Minibinder design against a clostridial cob(I)yrinic acid a,c-diamide adenosyltransferase

The target was cob(I)yrinic acid a,c-diamide adenosyltransferase from Clostridia, an enzyme of vitamin B12 metabolism. The site combined a run of three phenylalanines, a neighboring nonpolar patch and several loops bearing charged residues. The starting binder had 68 residues and met the site with two helices.

Target sequence: MQRSFVQIYTGDGKGKTTAAFGLALRAAGRGKAVKIVQFMKGTDSGEAIAARGVGNIEVLRATECKKFFFDMSGKEKAKMRREALRVLPVIESWLDGADVIILDEALPAVSCGILDTEEILGIIKKRGKTEIVLTGRDAPKEILEEADLITEMKEIRHYYKQGVKAREGIEY

Starting binder sequence: QSEKERLRKAFEKKEKALKKEYYKELKEIEESGEDTEAREAFLRQNMNMEYFGLEGKLRRGLKEIKNQ

Predicted starting complex, target first:
């Protein structure tokens, strides 16, 4: 039986989520079962929409964040925490049959307190043959220590300083 | 003690800068009138990710001092 690994896509540059969905496409093209959970997203991006059209990829939005988090009340943050907690058993149920589980933006969810580090570590420890991919900036040390592969997206240059606004199909 | 205060002040400075940038960009999107709802949603998502990074760094920094 092939050993599973833990992958982290991190860094301040653009491309973390895009790379994770690219891996999902590659795995699905080879007949692998892929599950994607997105944290801290407010709406579907173009890649999420496209991925739902692939029969062996499933995309679940664990929490919705339709407000600048800075403007959220403690009650609103607690609600997001409860939403995230309800998704953890679903993720664990997938470890029995999924080849790849991508936890998109799970690292920011830990950073802001919507998930606990120990909850992610628990999934990693239970993964068996399932590959686990985490995305986001600023991974806790304990999670970094569990990773077998870490890829950093560095922002070297970005066109936003030239006044370019987010464009459908390119940024979202 | 003074290390904790330094970490909090650094966070507050960056937090203030991020908020100022968010509302400036939000106003520019609204004034443009093009794809405003979608662009505002994407701006909010990106600013949230930056904010989560700042808050996480503060929390981890404070925890590290406590464990010393």

All structures and binding effects here were computed, and none was measured.

1. In silico, Y22H was not expected to alter affinity for the target. Histidine at this helix 1 position lay against target F68, as tyrosine had, so the two rings appeared roughly interchangeable. The starting design remained the current lead.

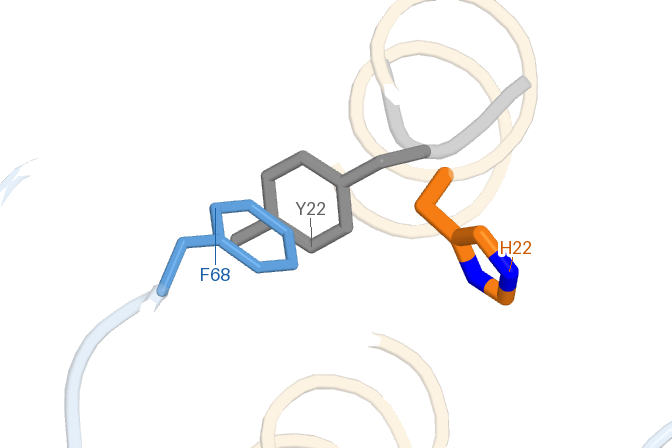
Binder swap Y22H beside target F68, with the old side chain in gray, the new one in orange and the target in blue. The close-ups each come from a single predicted structure, whose polar contacts are dashed; the text goes by what most predictions agree on, which may be fewer bonds.

2. Predicted binding to the target after N48V/Y51W was reduced. In helix 2 of the lead, N48 hydrogen-bonded to the backbone of target K67 and F69, and binder Y51 rested on target F69 and F70. The candidate could not be placed reliably, so its contacts were unknown. Valine cannot make those side-chain hydrogen bonds and tryptophan may have been too bulky, but neither swap could be blamed alone. Both were dropped.

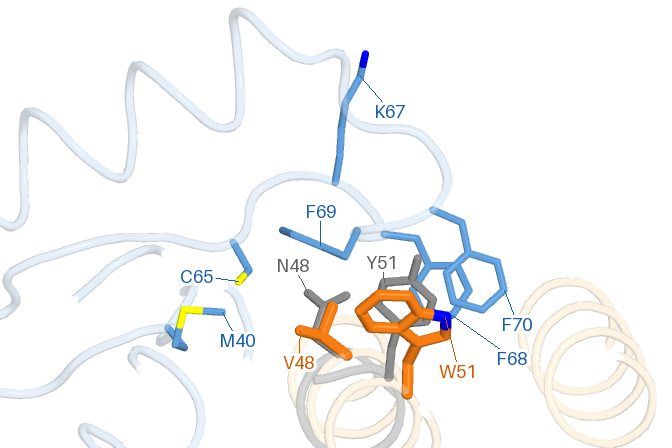
Binder swaps N48V/Y51W with target K67, F68, F69 and F70.

3. Candidate Y22S had a strongly favorable predicted effect on binding. Serine touched target F68 and F70, where tyrosine had reached only F68, and the adjacent binder Y23 gained close contact with target F68, F70 and D71. Removing the ring probably let helix 1 settle more snugly over the phenylalanines. This became the current lead.

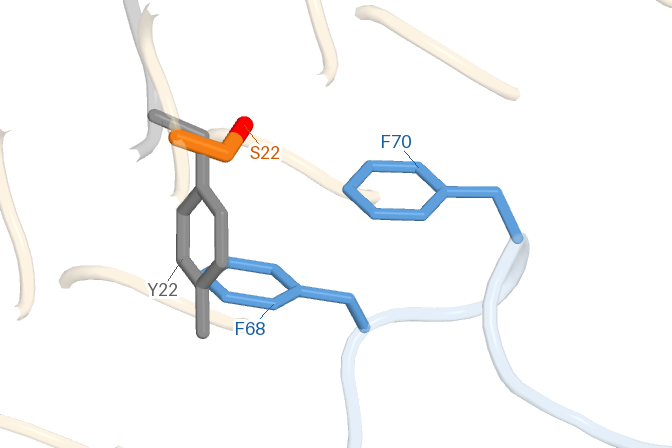
Binder swap Y22S with target F68 and F70.

4. Modelled binding after Y23H was worse than that of the current lead. Tyrosine had covered target F68, F70 and D71 and hydrogen-bonded to D71, whereas histidine kept only F68. The shorter side chain apparently could not reach both the aromatic surface and the carboxylate, and Y23 was retained.

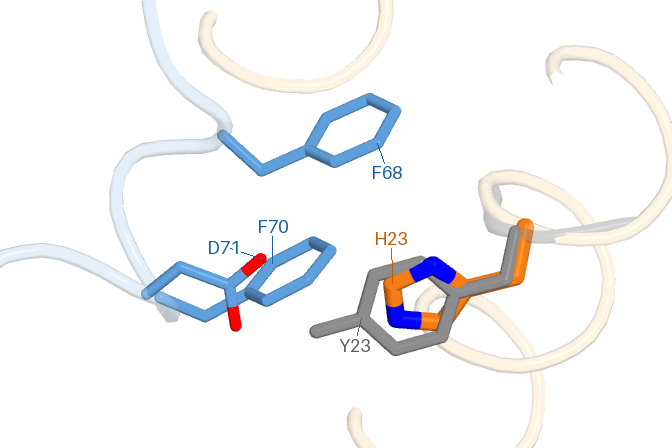
Binder swap Y23H with target F68, F70 and D71.

5. In silico, F52H was expected to lower affinity. Binder F52, in helix 2, sat among target M40, F69, P108 and C112. Histidine kept only P108 of these, while touching target S111 and hydrogen-bonding to target D138. The new polar bond seemed a poor trade for the lost hydrophobic packing, and the swap was dropped.

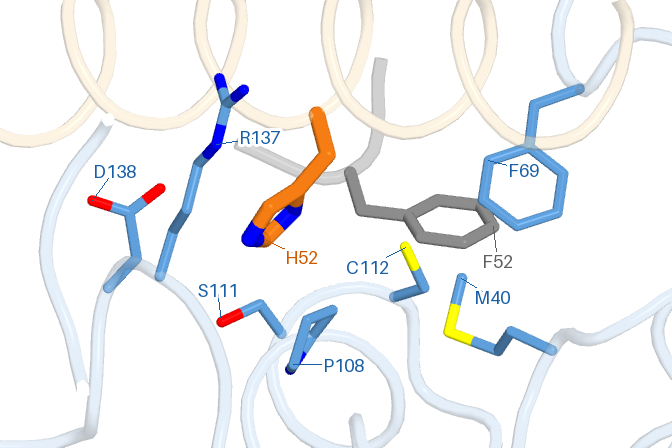
Binder swap F52H with target M40, F69, P108, S111, C112 and D138.

6. Computed binding after G56Q was essentially unchanged. Glycine at this helix 2 position had no steady partner, and glutamine reached target D138. However, the salt bridge from binder R60 to that aspartate disappeared, so gain and loss may have cancelled. The lead kept G56.

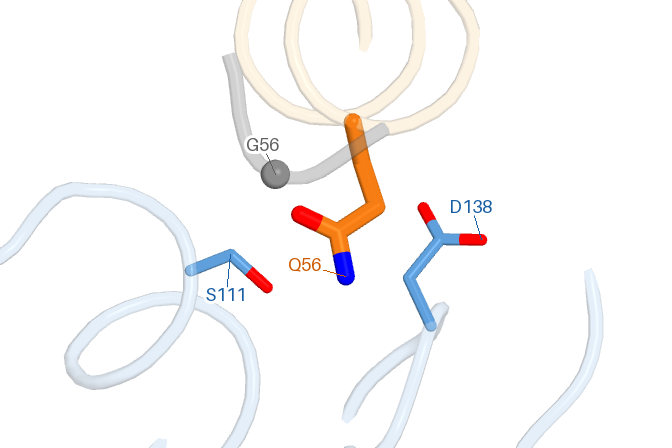
Binder swap G56Q with target S111 and D138.

7. Candidate A38L was predicted to be neutral for binding. Near the start of helix 2, leucine met target Y172 just as alanine had, while binder R39 lost its hydrogen bond to the backbone of target A166. The larger side chain found no additional partner and was not carried forward.

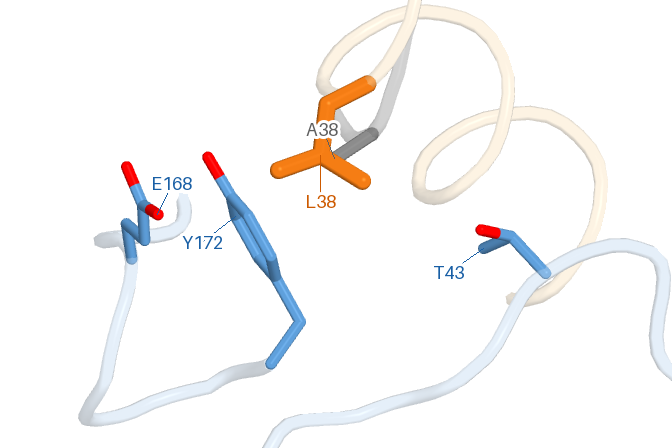
Binder swap A38L with target T43, E168 and Y172.

8. Predicted binding after F42W was on par with that of the current lead. Tryptophan preserved this helix 2 position's contacts with target A166, E171 and Y172 and added a hydrogen bond to the E171 backbone. That bond brought no evident benefit, perhaps because it only replaced one to water. F42 stayed.

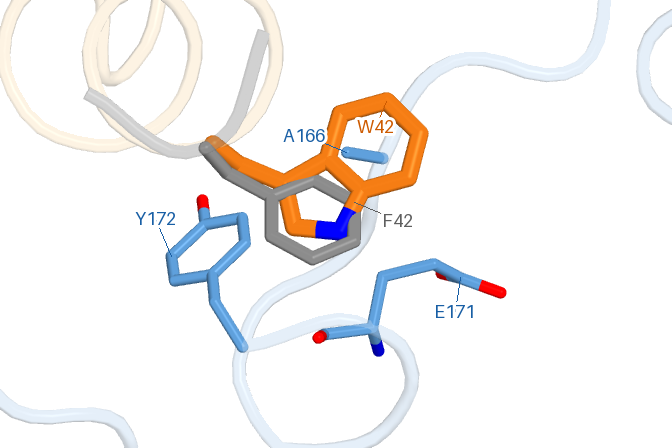
Binder swap F42W with target A166, E171 and Y172.

9. In silico, F42I left the expected affinity about the same. Isoleucine held on to target A166 and Y172 and exchanged target E171 for T43. Together with the tryptophan result, this suggested that the surface accepted hydrophobic side chains of several shapes. The lead was unchanged.

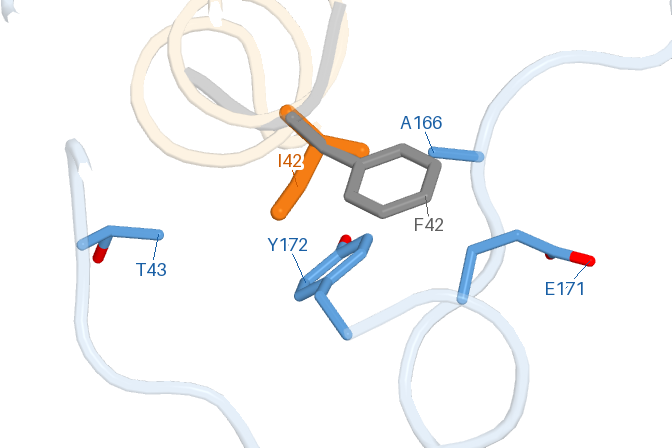
Binder swap F42I with target T43, A166, E171 and Y172.

10. Predicted binding to the target after A10E/R44I improved. Binder position 10, in helix 1, had no steady target contact before or after. In helix 2, R44 had lain along target K67 and F68, and isoleucine kept both and added target K66. Removing a positive charge beside two lysines, while offering a nonpolar surface to their carbon chains, was a plausible explanation, although the swaps were not tested separately. Both joined Y22S in the current lead.

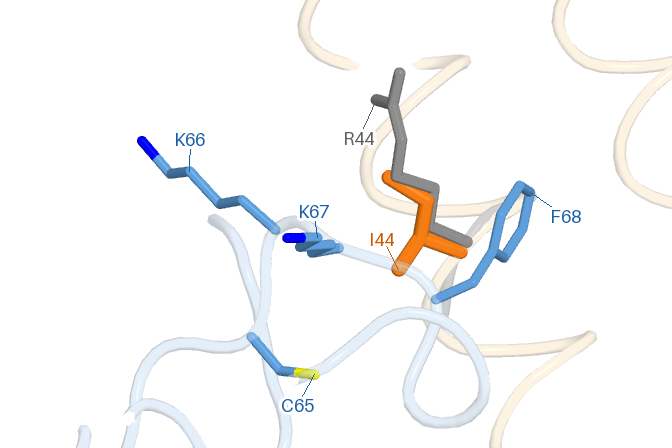
Binder swap R44I with target C65, K66, K67 and F68.

11. Candidate Y51Q had a favorable computed effect on binding. Glutamine contacted target F69 and F70, as tyrosine had. The gains lay elsewhere: binder E15 and L18 reached target F70, and binder R59 hydrogen-bonded to the backbone of target C112, though some other packing was lost. A slimmer side chain may have left helix 1 room to close around F70. The swap was added to the lead.

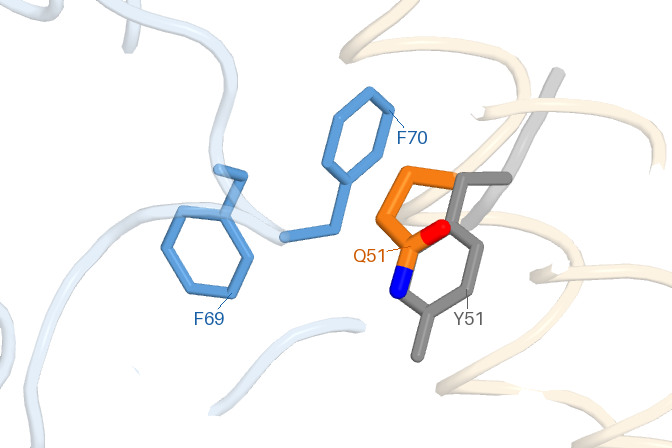
Binder swap Y51Q with target F69 and F70.

12. Modelled binding after F52M fell below that of the current lead. Methionine touched the same target residues, M40, F69, P108 and C112, so the local contacts did not explain the decline. Farther away, binder E15 and L18 lost target F70. A rigid ring may have filled the patch and braced the helices better than a flexible chain, and F52 was kept.

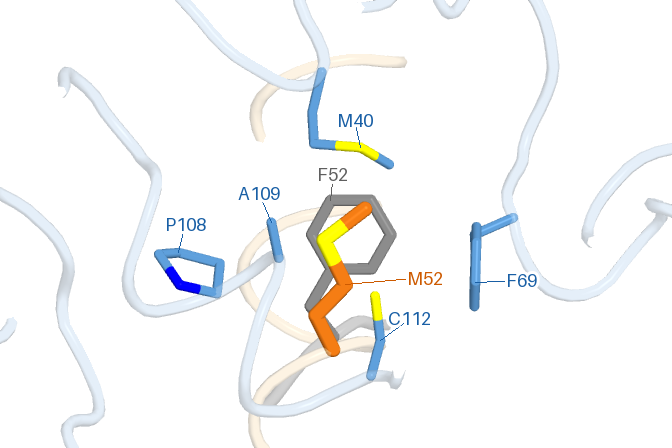
Binder swap F52M with target M40, F69, P108, A109 and C112.

13. In silico, E34V was not expected to shift affinity. This position lay in the loop between the binder's helices, and neither glutamate nor valine made steady contact with the target. Its charge seemed to matter little, and the lead stayed as it was.

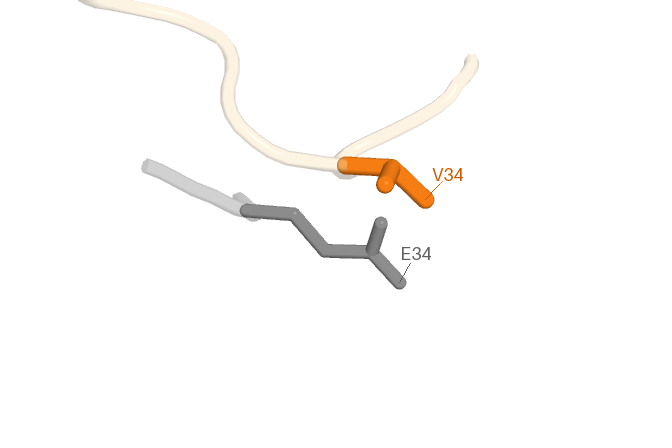
Binder swap E34V, with no target residue near enough to be drawn.

14. Computed binding after G56L was reduced. Glycine only grazed target S111, while leucine pressed against target S111 and D138. Binder R59 lost its hydrogen bond to the target C112 backbone, and binder E15 and L18 lost target F70. Since glutamine had been tolerated in an earlier lead, the trouble may have been branched, nonpolar bulk beside polar residues more than size alone. The swap was dropped.

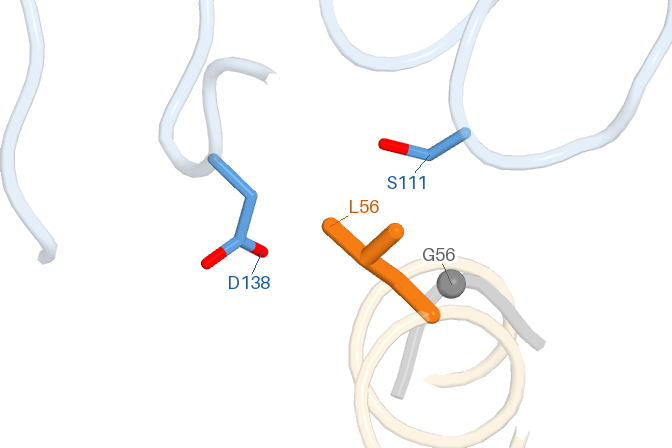
Binder swap G56L with target S111 and D138.

15. Candidate Q45H/F52M was predicted to be unfavorable for binding. In helix 2, Q45 had simply touched target K41, whereas histidine hydrogen-bonded to target K41, E105 and the M40 backbone. Methionine again kept the partners of binder F52. Because F52M alone had set this same lead back, it could account for the result. The new hydrogen bonds did not rescue it, and the effect of Q45H by itself remained unknown. Neither swap was kept.

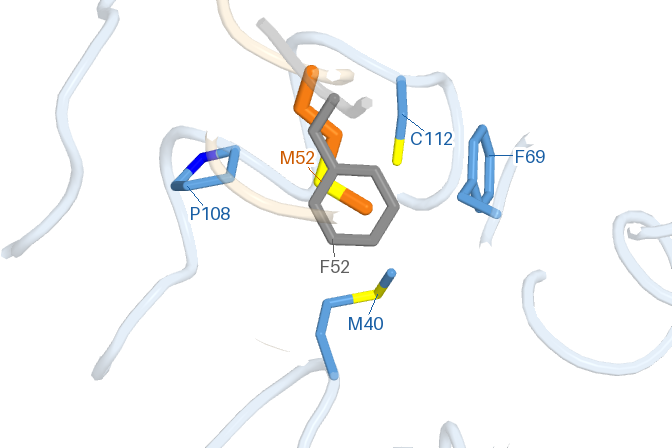
Binder swap F52M with target M40, F69, P108 and C112.

16. Predicted binding after S22I was worse than that of the current lead. Isoleucine still met target F68 and F70, but binder Y23 lost F68, and binder E15 and L18 lost F70. A new salt bridge from binder E25 to target K165 did not compensate. Like tyrosine and histidine at this position, isoleucine probably took up room that helix 1 needed to sit close. S22 stayed.

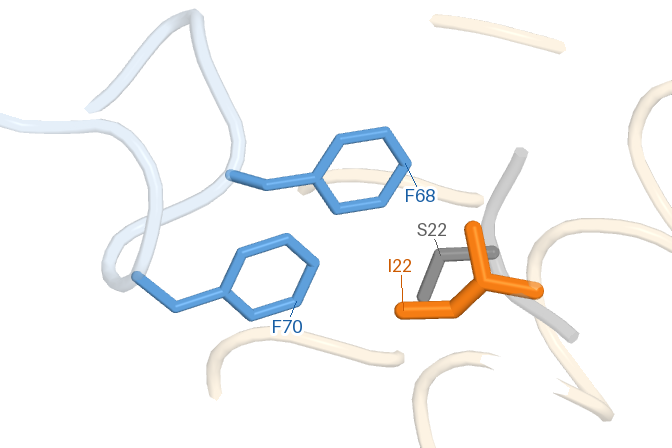
Binder swap S22I with target F68 and F70.

The best design was candidate 11, which carried A10E/Y22S/R44I/Y51Q. It was predicted to bind far better than the starting design, and its interface was modelled with confidence.

Final binder sequence: QSEKERLRKEFEKKEKALKKESYKELKEIEESGEDTEAREAFLIQNMNMEQFGLEGKLRRGLKEIKNQ

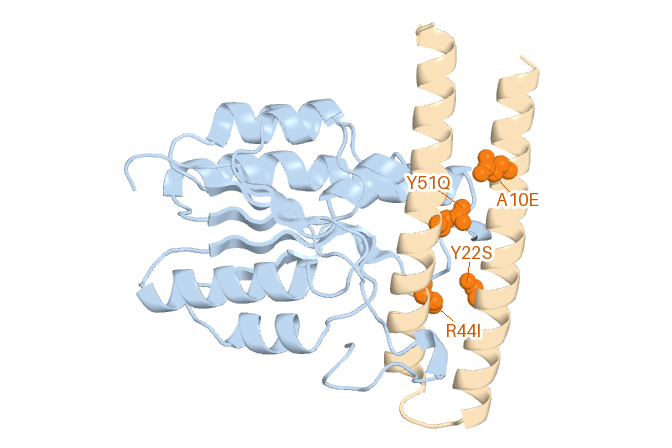
The whole final complex, with the target in pale blue, the binder in pale orange and the side chains that differ from the start as orange spheres.

The predictions favored a binder fitted closely around target F68, F69 and F70. On the binder, that meant a small residue such as serine at 22, a tyrosine at 23 able to reach target D71, glutamine over tyrosine at 51, and phenylalanine at 52 for the patch formed by target M40, F69, P108 and C112. Paired swaps gave less direct support for a backbone-bonding asparagine at 48 and a nonpolar residue at 44, beside the target's lysines.

Binder positions 34, 38 and 42 tolerated the hydrophobic replacements tried, without gain. The predictions disfavored bulk at 22, histidine at 23, histidine or methionine at 52, and leucine at 56. Extra hydrogen bonds did not by themselves signal improvement, and predicted binding often fell when packing around the target's phenylalanines was lost.